# Designing a nanobody against a Lactobacillaceae cytosolic protein

The target is a conserved cytosolic protein from Lactobacillaceae, or possibly one domain of it. Its site is a helical surface bordered by loops, with both hydrophobic and polar side chains.

Target sequence: MNNYSYPIFPDWSKEELMDMMALYNAVESAYEDANGVNAEKVVKLYNRFREINPAKMEQKQIDRDFQNISDYSIYKTFQAATKAKTKNIRM

Starting nanobody: QVQLQESGGGLVQAGGSLRLSCAVSGISSRYISVYWYRQAPGKQRELVAIILMAGIIYYADSAKGRFTISRDNTKNTVYLQMDNLKPEDTAVYYCNAQRGDSEYWGQGTQVTVSS

This is the structural model for those sequences.
């Protein structure tokens, strides 16, 4: 049994892992929580995601892999957050 | 309104097993991500394992190969199965739930592993 569940990469430091987990949790909440999730938080976490994974190919692979498991889109959640007219967004 | 209650801790000899439970009330466990942490006396709290809503799982190095996190939504409970326990696993174990912008903590359950 691997100690990693896809999409989690062994190259991430502990801090990077926690930031990526926070992003995944925020995206899941945007889709599943009736109250949605704070838009500024999503933007901050997405920007951090791009810092952690600077290659666009890696960013697209992560979004694709996450969506295959969860059915949620990181990128569409980020897009909604950037266009938000309210404090919270829902997907 | 959302509450978490850990249970299943206790005293066990090295090499033994315990199953910790994080019972969730006030919300269905399918709509939260659950993090297990532990804190030994005089040490900083450390992450042990994570299970996200979609079932994505992470284990810290200290837990790899010995601990298994799982969710039973019919019982509204998240479990941490701990096998091959070592004295260094002695700590208070906490479950933490993440939901939207909210965070909830249980009270903790003591695990003591004797040599």
């Amino acid at each position: 049994m691997n100690n990693y569940s896809y999409p989690i990469f062994p190259d991430w430091s502990k801090e990077e892992l926690m930031d990526m987990m926070a992003l995944y949790n925020a995206v899941e909440s945007a889709y599943e929580d009736a109250n949605g999730v704070n838009a500024e938080k999503v933007v901050k976490l997405y920007n951090r995601f791009r810092e952690i994974n600077p290659a666009k190919m890696e960013q697209k692979q992560i979004d694709r892999d996450f969506q295959n498991i969860s059915d949620y889109s990181i990128y569409k959640t980020f897009q909604a957050a950037t266009k938000a007219k309210t404090k919270n967004i829902r997907m | 309104q959302v509450q978490l209650q850990e249970s299943g801790g206790g005293l066990v000899q090295a090499g033994g097993s315990l199953r910790l439970s994080c019972a969730v009330s006030g919300i269905s466990s399918r709509y939260i991500s659950v993090y297990w942490y532990r804190q030994a006396p005089g040490k900083q709290r450390e992450l042990v394992a994570i299970i996200l809503m979609a079932g994505i799982i992470y284990y810290a190095d200290s837990a790899k190969g010995r601990f298994t996190i799982s969710r039973d939504n019919t019982k509204n409970t998240v479990y941490l199965q701990m096998d091959n326990l070592k004295p260094e696993d002695t700590a208070v174990y906490y479950c933490n739930a993440q939901r939207g912008d909210s965070e909830y903590w249980g009270q903790g359950t003591q695990v003591t592993v004797s040599s």

All structures and outcomes here are computed predictions, untested by experiment. Numbering runs sequentially along each chain, without an antibody scheme. Each round mutates the parent, the best nanobody so far.

## The binding loops and the target's polar patch

Problem 1. Binder Y31 grazes target E32. A54 hydrogen-bonds through its backbone to target E28 and touches S70. D101 pairs with target K41 and bonds to the N38 backbone. What does Y31I+A54V+D101N do?

Solution. It brings a large predicted gain and becomes the parent. I31 makes no lasting contact, while V54 adds packing on target E28 and Y72. N101 trades the salt bridge for packing on target V37 and N38 and a hydrogen bond to N88. Binder R30 also pairs with target E32. Closer packing may help, but no single mutation can be credited.

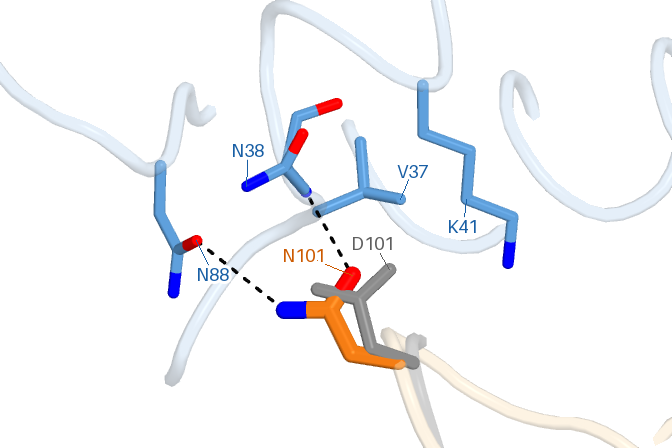
D101N beside target V37, N38, K41 and N88, with the old side chain gray, the new one orange and the target blue. Each close-up shows one of several predicted models, with close polar atoms joined by dashes; the discussion ignores those that don't recur across predictions.

Problem 2. In CDR1, S33 hydrogen-bonds to target N25 and E28. How does S33T fare?

Solution. It is expected to be a stronger binder and is carried forward. T33 keeps both bonds and packs against target N25, while binder I56 and I57 reach target Y6. Threonine probably adds contact through its methyl without sacrificing the hydroxyl.

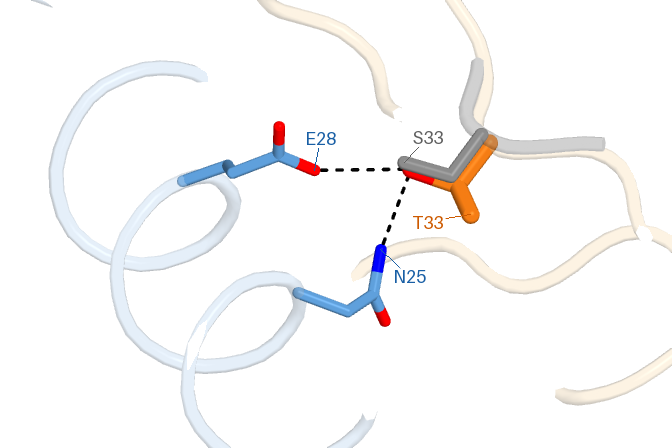
S33T with target N25 and E28.

## CDR1 and the hydrophobic face

Problem 3. Binder Y35 rests on target M18 and M21. What follows from Y35T?

Solution. It scores far below the parent. T35 reaches neither methionine, suggesting that the ring supplies useful hydrophobic cover.

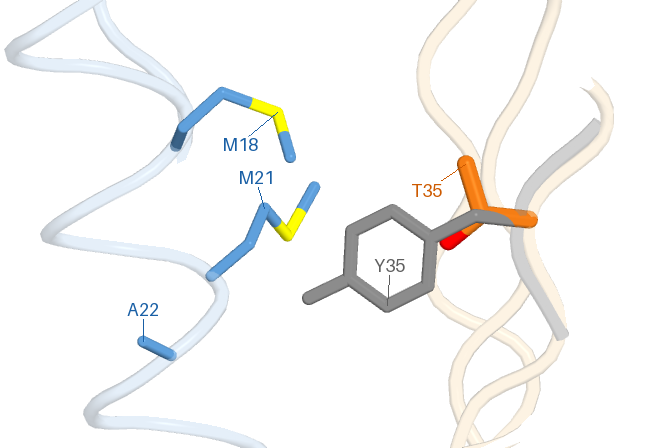
Y35T with target M18, M21 and A22.

Problem 4. Binder V34 has no lasting target contact, Y35 covers the methionines, and V54 touches target E28, S70 and Y72. What about V34I+Y35T+V54A?

Solution. The prediction is essentially unchanged, and the parent stays. The methionine contacts go, A54 retains only its backbone bond and packing on target S70, and T33 loses its bond to target E28. These losses do not explain the tie, but evidently the cost of Y35T depends on context.

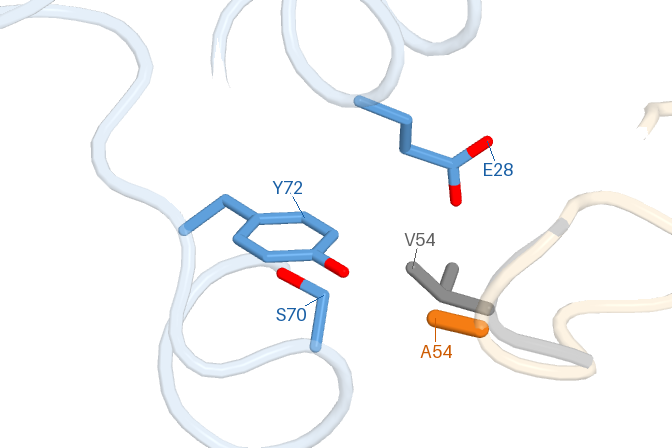
V54A with target E28, S70 and Y72.

Problem 5. Binder L52 packs against target M21 and Y24, Y58 against I8 and L17, and N101 against V37 and N38. How does L52F+Y58F+N101S compare?

Solution. This is a large predicted loss. The pose shifts: F52 touches target Y6, M21, N25 and E28, F58 keeps the old partners, and S101 only brushes N38. V54 loses its backbone bond to target E28. The bulkier F52 may displace CDR2, though the shorter S101 could also be responsible.

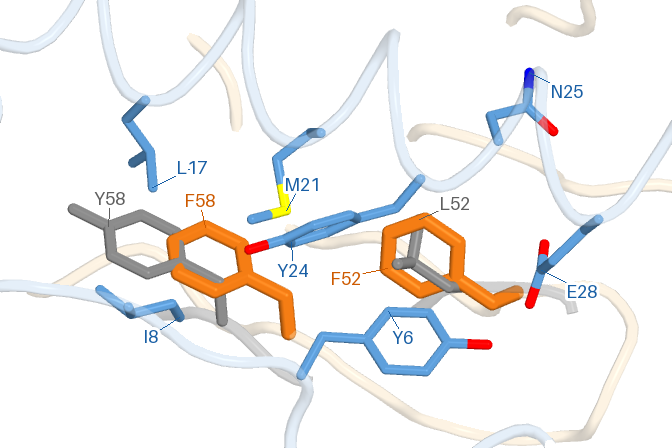
L52F and Y58F with target Y6, I8, L17, M21, Y24, N25 and E28.

Problem 6. Binder V34 makes no consistent target contact. What does V34I do alone?

Solution. The variant is expected to be a much weaker binder. I34 also stays clear of the target, yet I56 and I57 lose target Y6. Any effect is presumably indirect and, given round 4, dependent on other residues.

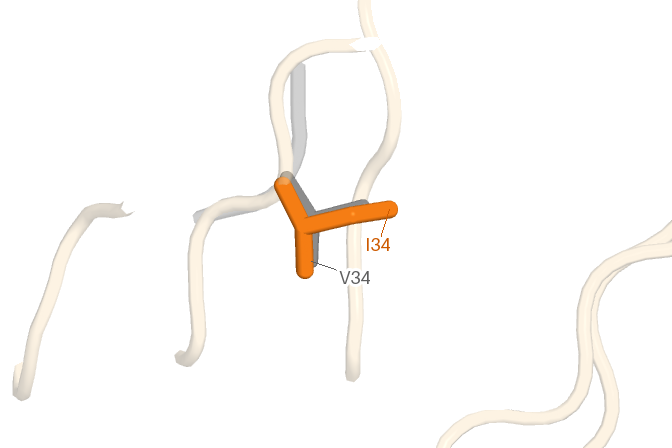
V34I, with no target residue close enough to draw.

## Around target E28 and the neighbouring loops

Problem 7. Binder T33 bonds to target N25 and E28, V54 touches E28, S70 and Y72, and N101 engages V37, N38 and N88. What happens with T33S+V54A+N101D?

Solution. These reversions score far below the parent. S33 loses packing on target N25, and A54 on E28 and Y72. D101 keeps the asparagine's contacts, so reduced packing is a plausible cause, although the mutations are not separated.

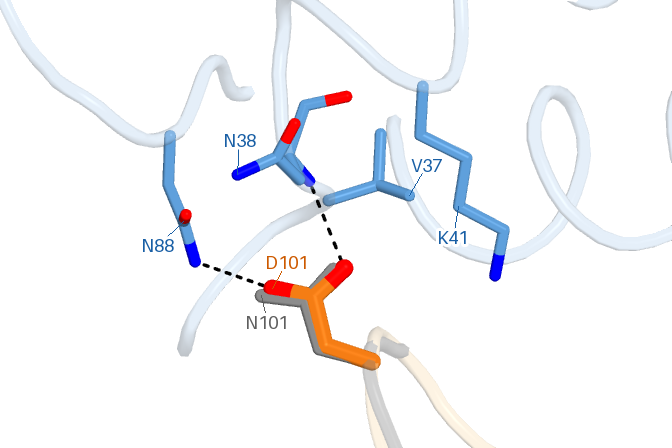
N101D with target V37, N38, K41 and N88.

Problem 8. In CDR2, I50 touches target M21, L52 touches M21 and Y24, and the I57 backbone bonds to Y6. What comes of I50V+L52I+I57L?

Solution. A large predicted loss follows, with no reliable placement on the target. All three side chains remain hydrophobic, so their length and branching may matter.

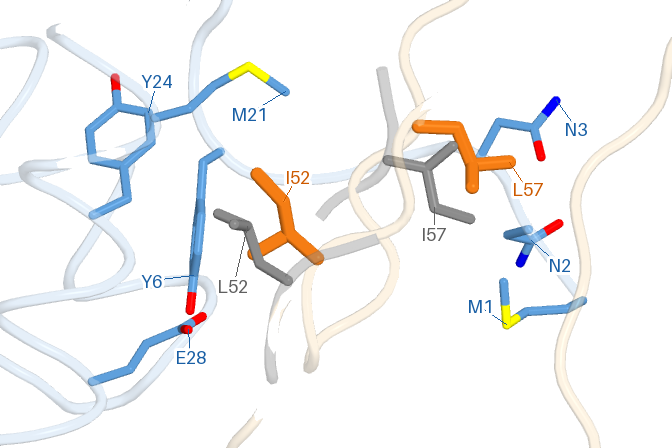
L52I and I57L with target M1, N2, N3, Y6, M21, Y24 and E28.

Problem 9. Binder T33, M53 and V54 all hydrogen-bond to target E28, the latter two through their backbones. M53 also packs on target E28 and E32. How does T33G+M53R+V54A fare?

Solution. It is expected to bind much more weakly, and its pose is uncertain. Removing the hydroxyl while changing two other partners of target E28 may disrupt this cluster.

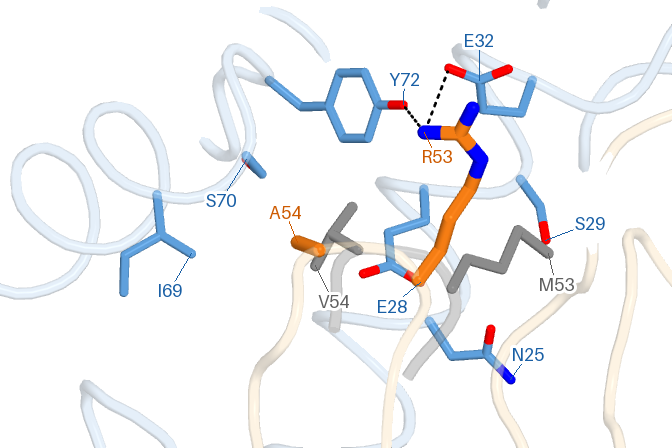
M53R and V54A with target N25, E28, S29, E32, I69, S70 and Y72.

## CDR1, CDR2 and the edges of the site

Problem 10. Binder S28, I32 and V34 all lack lasting target contacts. What does S28A+I32F+V34I do?

Solution. It scores above the parent and replaces it. None of the new side chains settles against the target, though binder M53 now packs on target S29. A change in CDR1 shape could explain the predicted gain, but the contacts do not establish this. V34I, unfavorable alone, is carried forward in this combination.

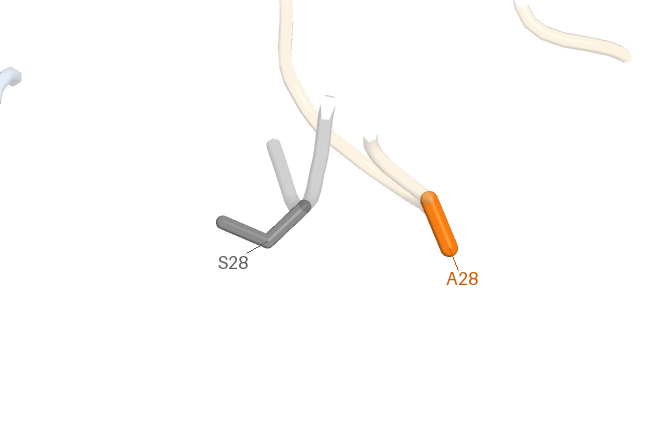
S28A, with no target residue near enough to show.

Problem 11. Binder Y35 covers target M18 and M21, I50 touches M21, and I57 grazes I8. What about Y35V+I50L+I57F?

Solution. The result is a large predicted loss. L50 keeps target M21, and F57 gains packing on Y4 and S5 and backbone bonding to S5. However, V35 leaves the methionines and T33 loses its bond to target E28. New peripheral contacts apparently fail to offset central losses.

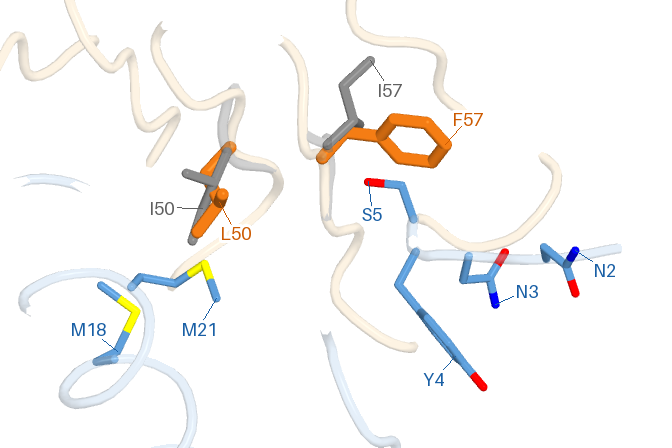
I57F and I50L with target N2, N3, Y4, S5, M18 and M21.

Problem 12. Binder Y35 lies on the methionines, V54 on target S70 and Y72, and Y58 on I8 and L17. How does Y35P+V54S+Y58D compare?

Solution. It scores far below the parent, without a dependable pose. Proline may distort the strand, while serine and aspartate replace hydrophobic packing with polar groups. Any of these could contribute.

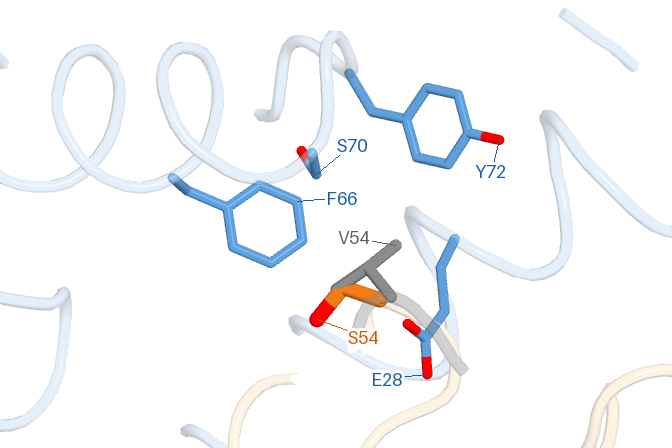
V54S, overlaid on the parent's pose, with target E28, F66, S70 and Y72.

## Along the target's polar helix

Problem 13. In CDR3, the G100 backbone hydrogen-bonds to target S29 and K41. What does G100Y do?

Solution. A much weaker binder is expected, and no convincing pose emerges. Glycine probably allows a close approach or a backbone turn that tyrosine cannot.

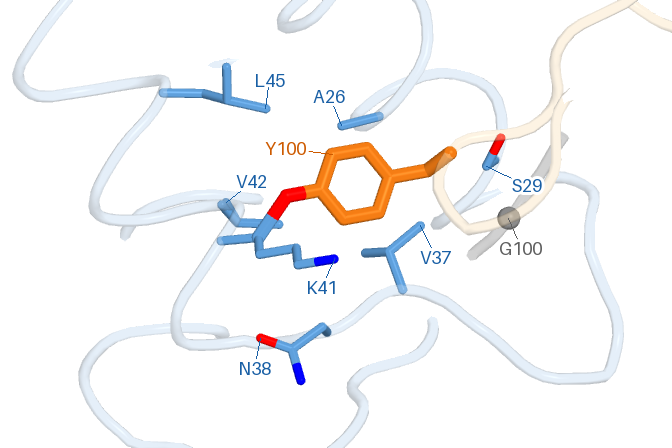
G100Y with target A26, S29, V37, N38, K41, V42 and L45.

Problem 14. Binder M53 packs on target E28 and S29, with a backbone bond to E28. What happens with M53R alone?

Solution. The predicted loss is large, and the placement becomes unreliable. Although acidic target residues lie nearby, methionine's uncharged chain seems to suit this spot better. This mutation might also account for round 9.

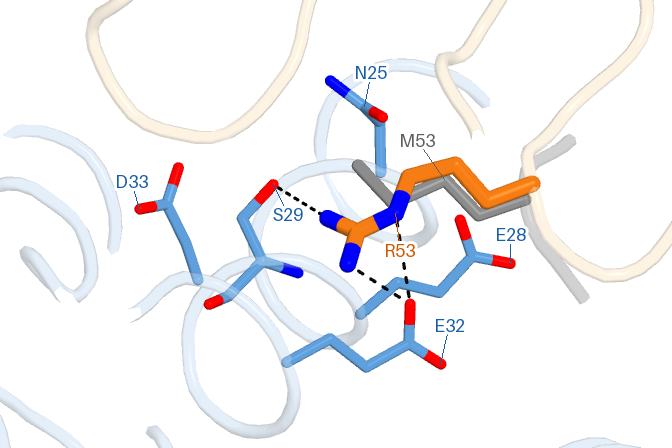
M53R with target N25, E28, S29, E32 and D33.

Problem 15. Binder V54 touches target S70 and Y72 and bonds to E28 through its backbone. How does V54Y fare?

Solution. It scores well below the parent, a large drop. Y54 packs on target I69 and S70, but loses Y72 and the backbone bond. Binder T33 also loses target E28, and I56 loses F66. The ring is probably too large and pushes the loop out of position.

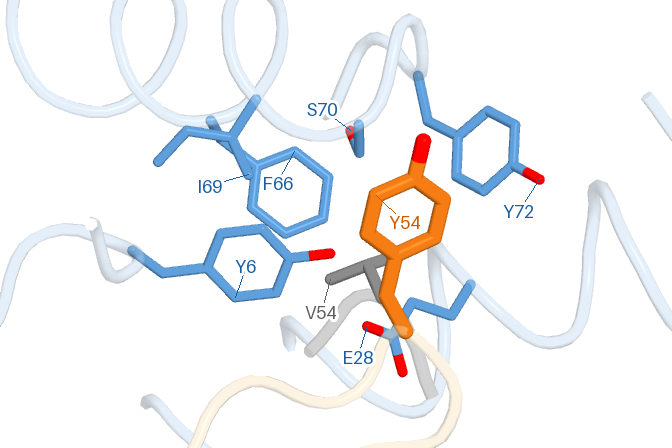
V54Y with target Y6, E28, F66, I69, S70 and Y72.

Problem 16. Binder T33 hydrogen-bonds to target N25 and E28. What follows from T33E?

Solution. It gives a large predicted loss and no trustworthy pose. Glutamate likely crowds the site and repels target E28, which threonine's hydroxyl can bond to.

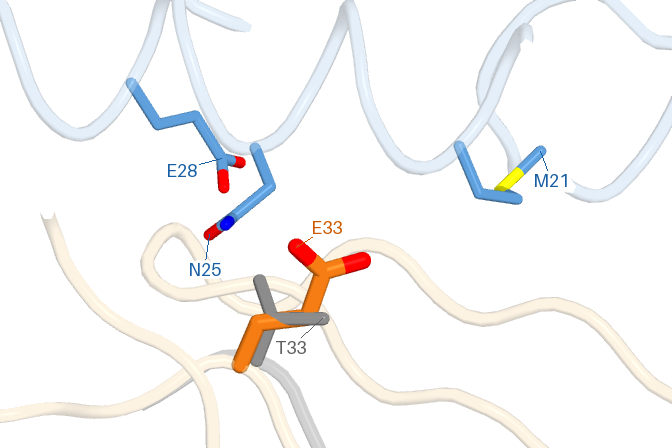
T33E with target M21, N25 and E28.

## What the target wants

The best design comes from round 10 and carries S28A+Y31I+I32F+S33T+V34I+A54V+D101N. It has a confidently modelled interface and is expected to be a much stronger binder than the start.

Final nanobody: QVQLQESGGGLVQAGGSLRLSCAVSGIASRIFTIYWYRQAPGKQRELVAIILMVGIIYYADSAKGRFTISRDNTKNTVYLQMDNLKPEDTAVYYCNAQRGNSEYWGQGTQVTVSS

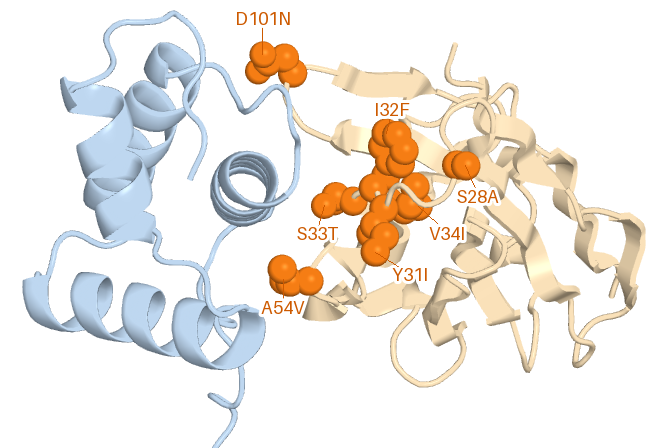
The final complex, with the target pale blue, the binder pale orange and side chains that differ from the start as orange spheres.

The predictions favor hydrophobic cover over the target's nonpolar face. Binder Y35, L47, I50 and L52 cover target M18, M21 and Y24, while I56 and Y58 meet target P7, I8, L17, F66 and I69. Several of these binder residues are never tested alone.

Around target E28, the predictions favor a small hydroxyl side chain at binder position 33, preferably threonine, uncharged methionine at 53 and compact valine at 54. In CDR3, R99 pairs with target D33, G100 offers its backbone to target S29 and K41, and N101 fits against target V37, N38 and N88, although its advantage over aspartate is not isolated.

The changes to avoid, by these predictions, are glutamate at binder position 33, arginine at 53, a bulky ring at 54 or 100 and, in most contexts tried, removal of the ring at 35. Mutations away from the contact surface, such as V34I, are best judged together with their neighbours.